# Tuning a nanobody against a CheY-like protein

The target is CheY, or a CheY-like receiver domain, from Anoxynatronum: MPTTVMVVNDSAFEKMVMGNTLEEMGYHAVLTDEFQVEKVIVQEKPAVVLVNLVMENTTGEQLILRLRQLWPQGAYVLTSCSRDKLEALKDHEALSGIMATPVTRDRLRRVMDEVIKAI

The starting nanobody, numbered sequentially along its chain: QVQLQESGGGLVQPGGSLRLSCAASGSSISDLGMGWYRQAPGKQRELVAAIDTSGKPGYADSVKGRFTISRDNAKNTVYLQMNSLKPEDTAVYYCTALGRARSSLYWGQGTQVTVSS

Folding the sequences together gives this model.
């Protein structure tokens, strides 16, 4: 069974790019947003959750804190196009990792290897 | 179980414009992210534009400022307005719809766009 990776983002474009990349790498991608994720995360049982930092209705680090209460088994990775904001949060206890966007296959592979190794 | 039908492709000179349409049937697009991929011969497919359920668009860098995606949920239709076309835009363009997972992507049959002098 392929590893389930959840992508939480309010951009359809970014979700489609991330999802396609994950599926090409052999993962099962579940693409959702900040409104649906709390409703579905326990059912989807993702090993890894990629959460975008800047969303219209919440920030990714605040959402991860809530998601960890619902699904503590997951590895949580914060994503952003702002490298400065990611660096400022890289040591946050709730994060399993960070990843800059726009995504590349190499960057995604590196992050996934790190977080899956820790599981 | 959504079915997608593209139209509006054709031959156009560099600098010209085309408007692609994607009519959906079998299900409402109101709850779906919608997008346009393209594939040139011998190349991997490329997502060029997508639009979420609230109407927020996103674009590949190669088409920003030239292409505009829009949706008309009442007509169950998505559009791609392509301006300032270049020979590099020559490809088969596919309408796609996004469900909960990539395996839920629905695809049309494609429409050919050829940009040539």
């Amino acid at each position: 069974m392929p590893t389930t990776v959840m992508v939480v983002n309010d951009s359809a474009f970014e979700k489609m790019v991330m999802g396609n990349t994950l599926e090409e790498m052999g993962y099962h991608a579940v693409l959702t947003d900040e409104f649906q994720v709390e409703k579905v995360i326990v059912q989807e049982k993702p090993a890894v959750v990629l959460v975008n930092l800047v969303m219209e209705n919440t920030t990714g680090e605040q959402l991860i804190l809530r998601l960890r209460q619902l699904w503590p088994q997951g590895a949580y990775v914060l994503t952003s196009c702002s490298r400065d904001k990611l660096e400022a949060l890289k040591d946050h206890e709730a994060l399993s990792g960070i990843m800059a966007t726009p995504v590349t296959r190499d960057r995604l592979r590196r992050v996934m290897d790190e977080v899956i190794k820790a599981i | 179980q959504v079915q997608l039908q593209e139209s509006g492709g054709g031959l156009v000179q560099p600098g010209g414009s085309l408007r692609l349409s994607c009519a959906a049937s079998g299900s409402s697009i109101s709850d779906l992210g919608m997008g346009w991929y393209r594939q040139a011969p011998g190349k991997q497919r490329e997502l060029v534009a997508a639009i979420d359920t609230s109407g927020k668009p996103g674009y590949a860098d190669s088409v920003k400022g030239r292409f505009t995606i829009s949706r008309d949920n009442a007509k169950n239709t998505v559009y791609l307005q392509m301006n300032s076309l270049k020979p590099e835009d020559t490809a088969v363009y596919y309408c796609t719809a996004l469900g909960r997972a990539r395996s839920s992507l629905y695809w049309g049959q494609g429409t050919q766009v050829t940009v040539s002098s």

All structures and binding effects here are computed, not measured, and may be mistaken.

## 1. P57T+S103R

What happens when CDR2 trades proline for threonine and CDR3 gains an arginine?

Prediction: Binding improves, and this variant becomes the incumbent. T57 newly grazes target A12, while R103 loses serine's faint contact with target E23. The pose shifts: binder Y37 hydrogen-bonds to target N20, binder D52 meets target A12, and binder A50 moves from target F13 to M16. This reseating may matter more than either side chain's own contacts.

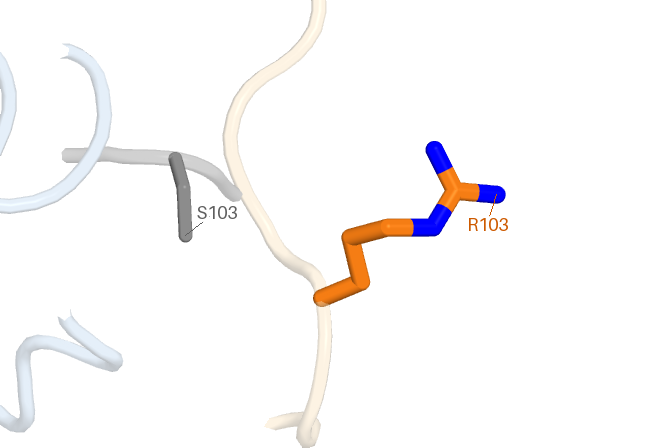
S103R, with the old binder laid onto the new pose and no target residue near enough to draw; close-ups show old side chains gray, new ones orange and target residues blue. Throughout, dashed lines are the polar contacts of just the one model drawn; some don't hold up in repeat predictions, and the text doesn't count them.

## 2. T96L+A101W

How does CDR3 fare with larger hydrophobic side chains?

Prediction: The variant ranks lower. T96 only brushed target M16 and N20; L96 packs against M16. W101 loses alanine's light touch on target H28. The pose moves, undoing the new contacts of binder Y37, A50 and D52. Y37 bonds to target M16's backbone instead and A50 returns to target F13, apparently a poor exchange.

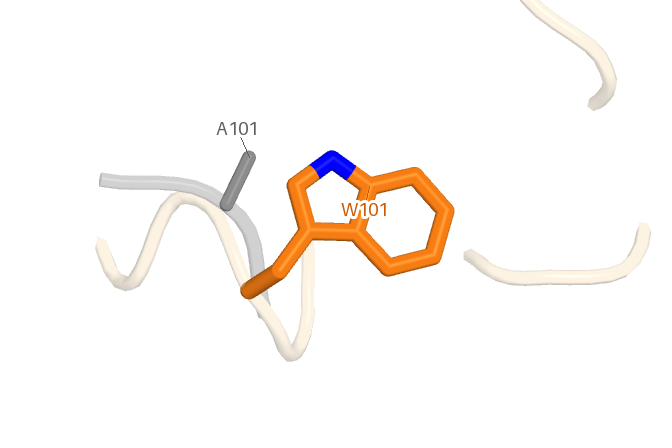
A101W, with the old binder laid onto the new pose and no target residue close by.

## 3. G58Y

What does tyrosine do in place of this CDR2 glycine?

Prediction: The result is a large predicted loss. G58 lies just against target A12 and F13, and with tyrosine no reliable pose emerges. There is probably no room for a ring.

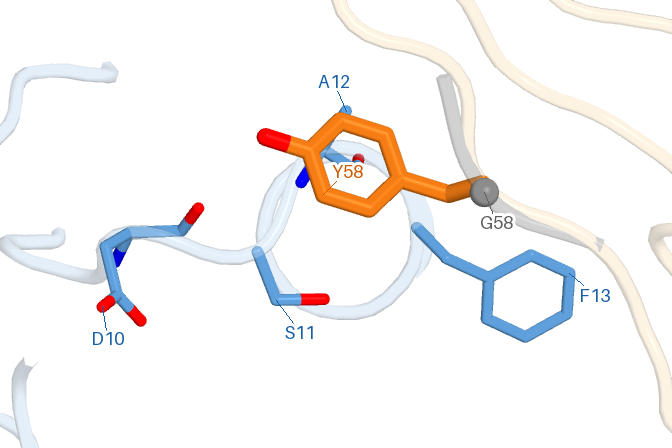
G58Y laid onto the earlier pose, beside target D10, S11, A12 and F13.

## 4. T57W+G58Q

What about tryptophan and glutamine in the same CDR2 stretch?

Prediction: Predicted binding is far weaker. The original pair lightly touched target A12, with G58 also near F13; the variant has no dependable placement. Crowding is plausible, though either mutation could cause it.

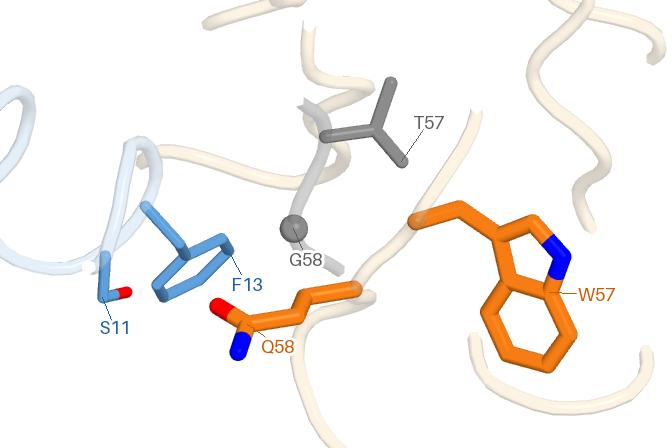
T57W+G58Q with target S11 and F13.

## 5. R102I+L105K

What if CDR3's positive charge moves from position 102 to 105?

Prediction: This is expected to reduce affinity. R102 rested against target M1, whereas I102 only skims target E23. L105 packed against target N20 and E23, but K105 merely brushes N20, forming no salt bridge. Binder A50 gains contact with target A12, which seemingly fails to repay the lost packing.

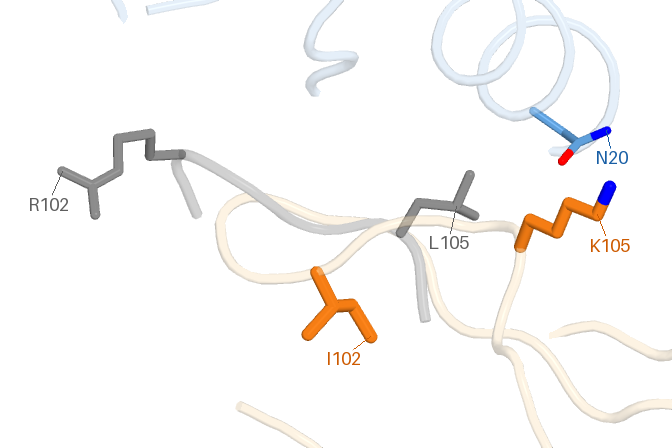
R102I+L105K near target N20, with the old binder laid onto the new pose.

## 6. S28P

How does a proline in CDR1 affect binding?

Prediction: It brings a predicted gain, making this the incumbent. Neither serine nor proline steadily touches the target, so contacts offer no explanation. Proline restricts the backbone and might steady the loop.

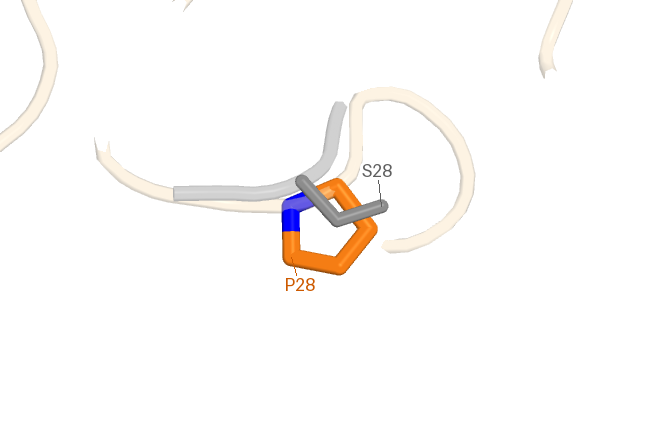
S28P, with no target residue near enough to draw.

## 7. G58S+S104K

What follows from serine in CDR2 and lysine in CDR3?

Prediction: The variant ranks far lower. G58 bordered target A12 and F13, and S104 hydrogen-bonded to target E23. Although lysine could complement that glutamate, no convincing pose remains. Even serine may be too large at 58, but S104K shares the suspicion.

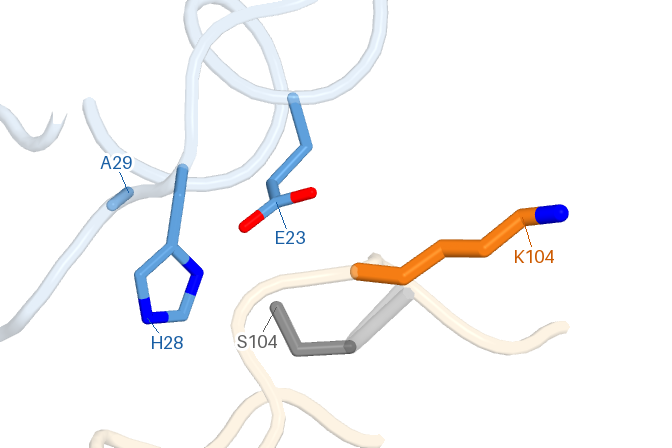
S104K laid onto the earlier pose, near target E23, H28 and A29.

## 8. D52E+L98S

Suppose a CDR2 acid lengthens and a CDR3 leucine turns polar?

Prediction: The pair is predicted to impair binding severely. D52 packed against target A12 and formed a salt bridge with K15; L98 covered target M16, G19, E23 and L31. The variant cannot be placed with confidence. Serine lacks leucine's nonpolar bulk, and glutamate may misplace the charge.

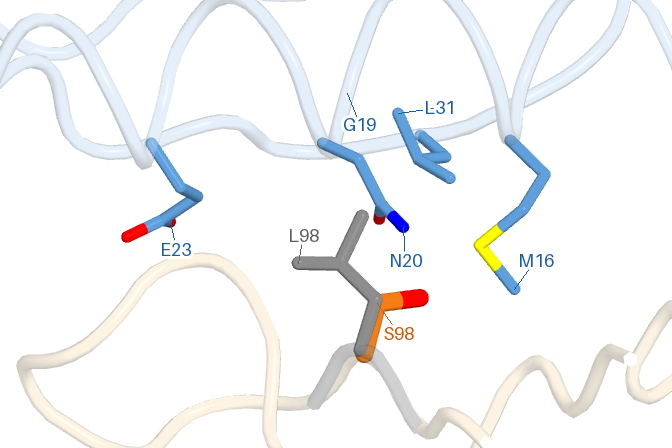
L98S laid onto the earlier pose, among target M16, G19, N20, E23 and L31.

## 9. A50F+Y59W

How do larger aromatic side chains sit in CDR2?

Prediction: Affinity is expected to fall sharply. A50 nestled against target M16 and Y59 grazed target F13, but the variant finds no trustworthy pose. A hydrophobic surface can still lack space for bigger rings, which may be the case here.

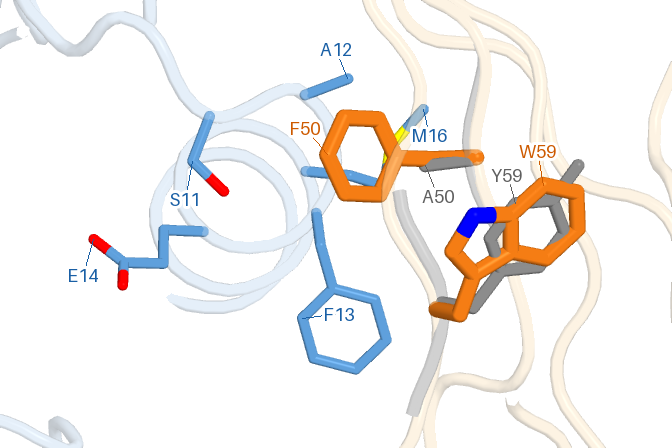
A50F+Y59W laid onto the earlier pose, with target S11, A12, F13, E14 and M16.

## 10. L32Y+G33H

What do neighbouring rings in CDR1 do?

Prediction: Predicted binding is stronger, and this becomes the incumbent. Position 32 makes no steady target contact before or after. G33 only skimmed target M16, whereas H33 packs against target L31. That added surface may outweigh the lost hydrogen bond between binder Y37 and target N20, though L32Y could contribute indirectly.

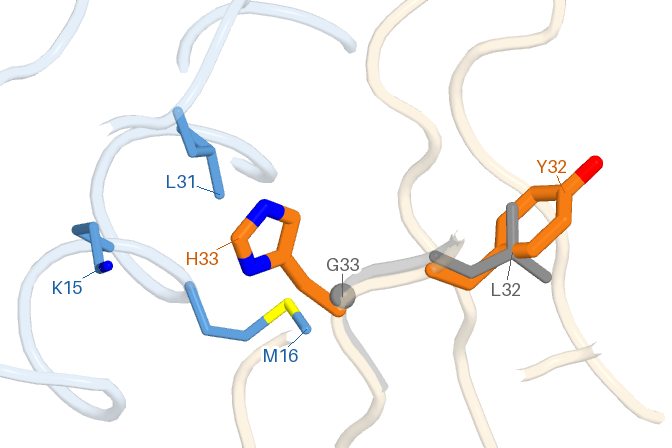
L32Y+G33H with target K15, M16 and L31.

## 11. D31I+A101V

What comes of branched hydrophobic residues in CDR1 and CDR3?

Prediction: The variant ranks lower. Binder position 31 still lacks steady target contact, and V101 brushes target H28 just as alanine did. The contacts leave the loss unexplained.

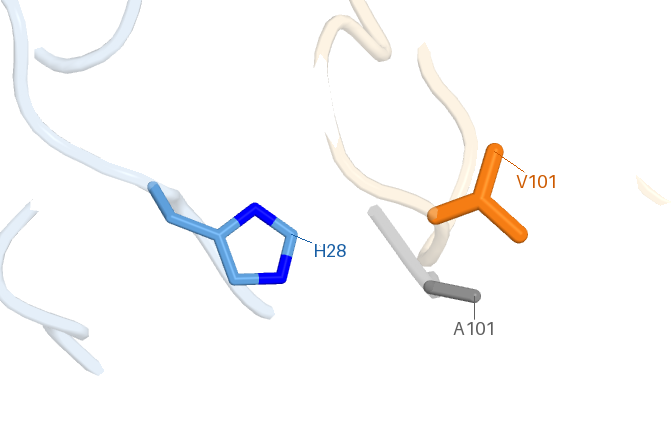
A101V beside target H28.

## 12. G55D+L105F

How about an aspartate in CDR2 with a phenylalanine in CDR3?

Prediction: They are expected to enhance affinity and are kept in the new incumbent. Neither G55 nor D55 steadily contacts the target. F105 retains leucine's packing on target N20 and E23 and reaches E24. Its broad face may cover this helix better, although the pairing prevents assigning credit.

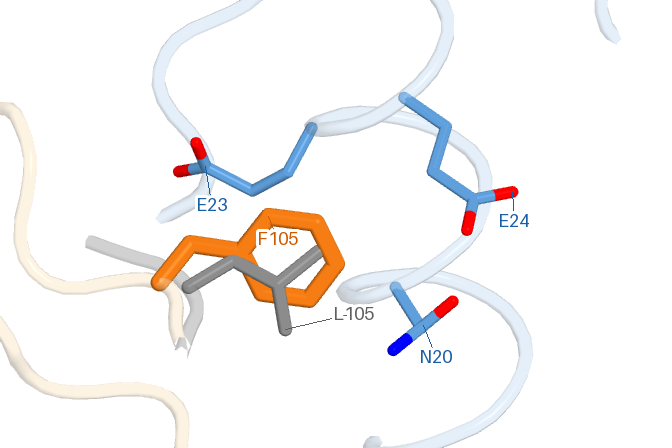
L105F against target N20, E23 and E24.

## 13. A50G+L98G

What happens with glycines in both CDR2 and CDR3?

Prediction: A large predicted loss follows. A50's packing on target A12 and M16 fades to a touch, and G98 loses leucine's contacts with target G19, E23 and L31. Binder T96 lets go of target M16 and N20, and binder R100 loses its backbone bond to target H28. New hydrogen bonds join binder H33 and G99 to target L31, and binder R102 to target H28, but apparently cannot replace the packing.

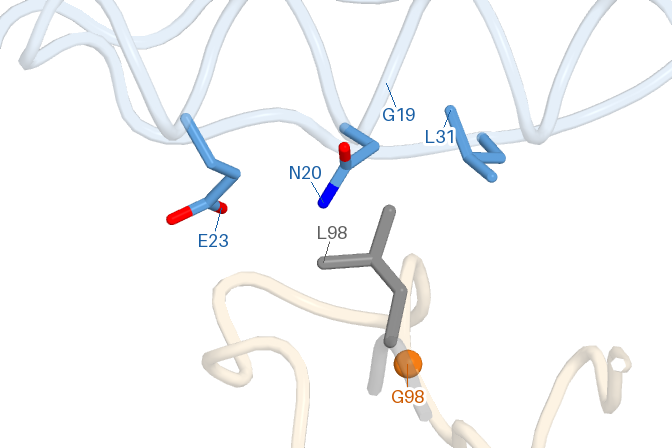
L98G with target G19, N20, E23 and L31.

## 14. A50G+L98A

And with alanine at 98 alongside the same glycine at 50?

Prediction: This also ranks far below the incumbent, with no credible pose. A methyl group probably cannot span target G19, E23 and L31 as leucine does. A50G also removes the side chain that met target A12 and M16, so the costs cannot be separated.

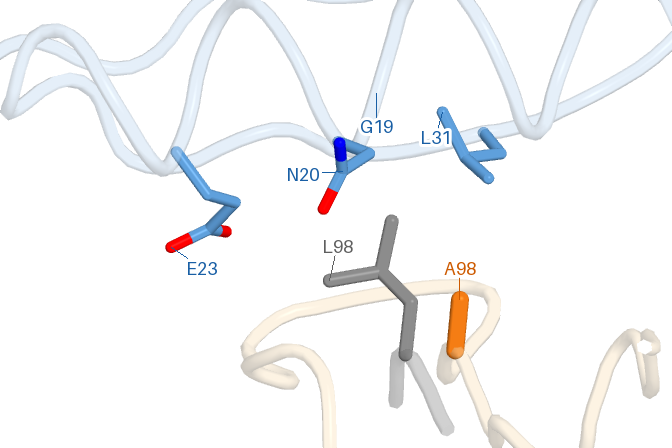
L98A with target G19, N20, E23 and L31.

## 15. F105H

What does a smaller, more polar ring do at this CDR3 position?

Prediction: Predicted binding is about unchanged, and the incumbent stays. H105 keeps the packing on target N20 and E23 but misses E24. Binder T96 loses its hydrogen bond to target N20, and binder L98 its contact with target E23. These lost contacts therefore seem individually inessential.

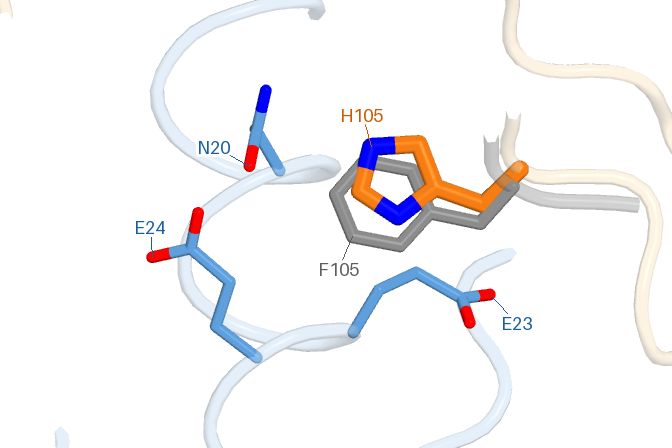
F105H near target N20, E23 and E24.

## 16. R100D+F105L

What if CDR3 reverses a charge and returns to leucine at 105?

Prediction: The combination is predicted to impair binding. R100 formed a salt bridge with target E44 and a backbone hydrogen bond to H28; D100 holds neither and may be repelled by the glutamate. L105 covers target N20 and E23 but not E24. Hydrogen bonds also vanish from binder T96 to target N20 and from binder R102 to target P2 and T4. Since H105 tolerated losing E24, the charge reversal is the likelier, though unproven, cause.

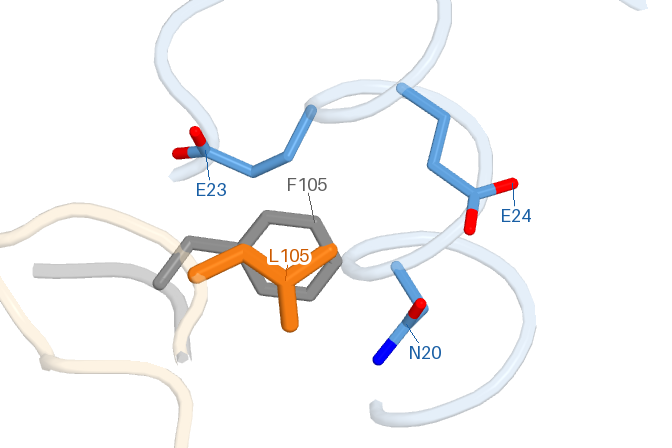
F105L with target N20, E23 and E24.

## 17. M34L+K56H

How do leucine in CDR1 and histidine in CDR2 compare?

Prediction: Predicted binding is weaker. Position 34 still grazes target M16, and 56 still grazes target D10 and A12. The T96 bond to target N20 and L98's contact with target E23 disappear, but F105H lost both at no evident cost, so the cause is unclear.

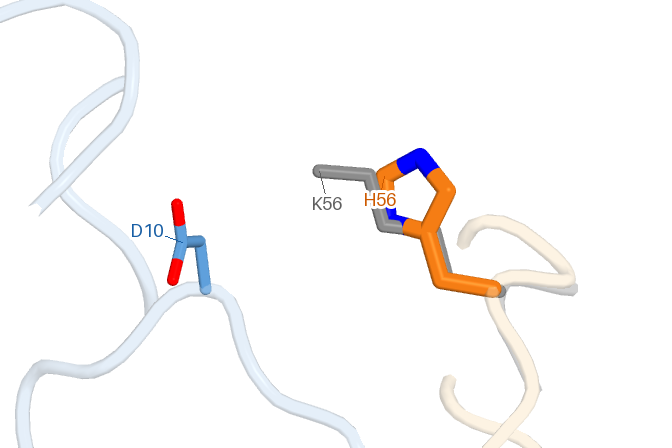
K56H beside target D10.

## What this target wants

The best design is the incumbent from variant 12, carrying S28P+L32Y+G33H+G55D+P57T+S103R+L105F. It ranks far higher than the start, with a confidently modelled interface.

Its sequence: QVQLQESGGGLVQPGGSLRLSCAASGSPISDYHMGWYRQAPGKQRELVAAIDTSDKTGYADSVKGRFTISRDNAKNTVYLQMNSLKPEDTAVYYCTALGRARRSFYWGQGTQVTVSS

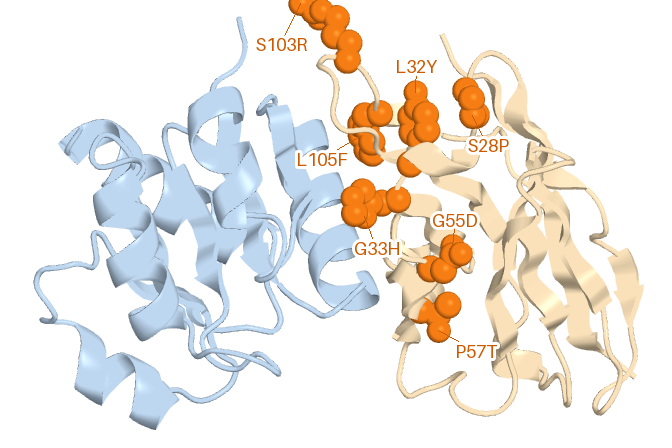
The final complex, with the target pale blue, the binder pale orange and side chains that differ from the start as orange spheres.

The predictions favor close nonpolar packing along the target helix running from A12 to E24. Binder L47 covers target F13, M16 and V17, with small A50 against target A12 and M16 and A60 against F13. Leucine suits binder position 98, spanning target G19, E23 and L31, and binder H33 also meets L31. A ring, phenylalanine or histidine, suits position 105 over target N20 and E23, while binder Y37 and T96 also meet N20.

Around this core, the favored design pairs opposite charges: binder D52 with target K15, R45 with target E24 and R100 with target E44. Binder R102 packs against target M1 and H28 and hydrogen-bonds to P2 and T4.

The predictions argue against replacing binder G58, most clearly with tyrosine. They also disfavor shrinking L98, changing the size of A50 and replacing R100 or R102, though that evidence comes from paired mutations. Proline at binder position 28 is favored even without touching the target.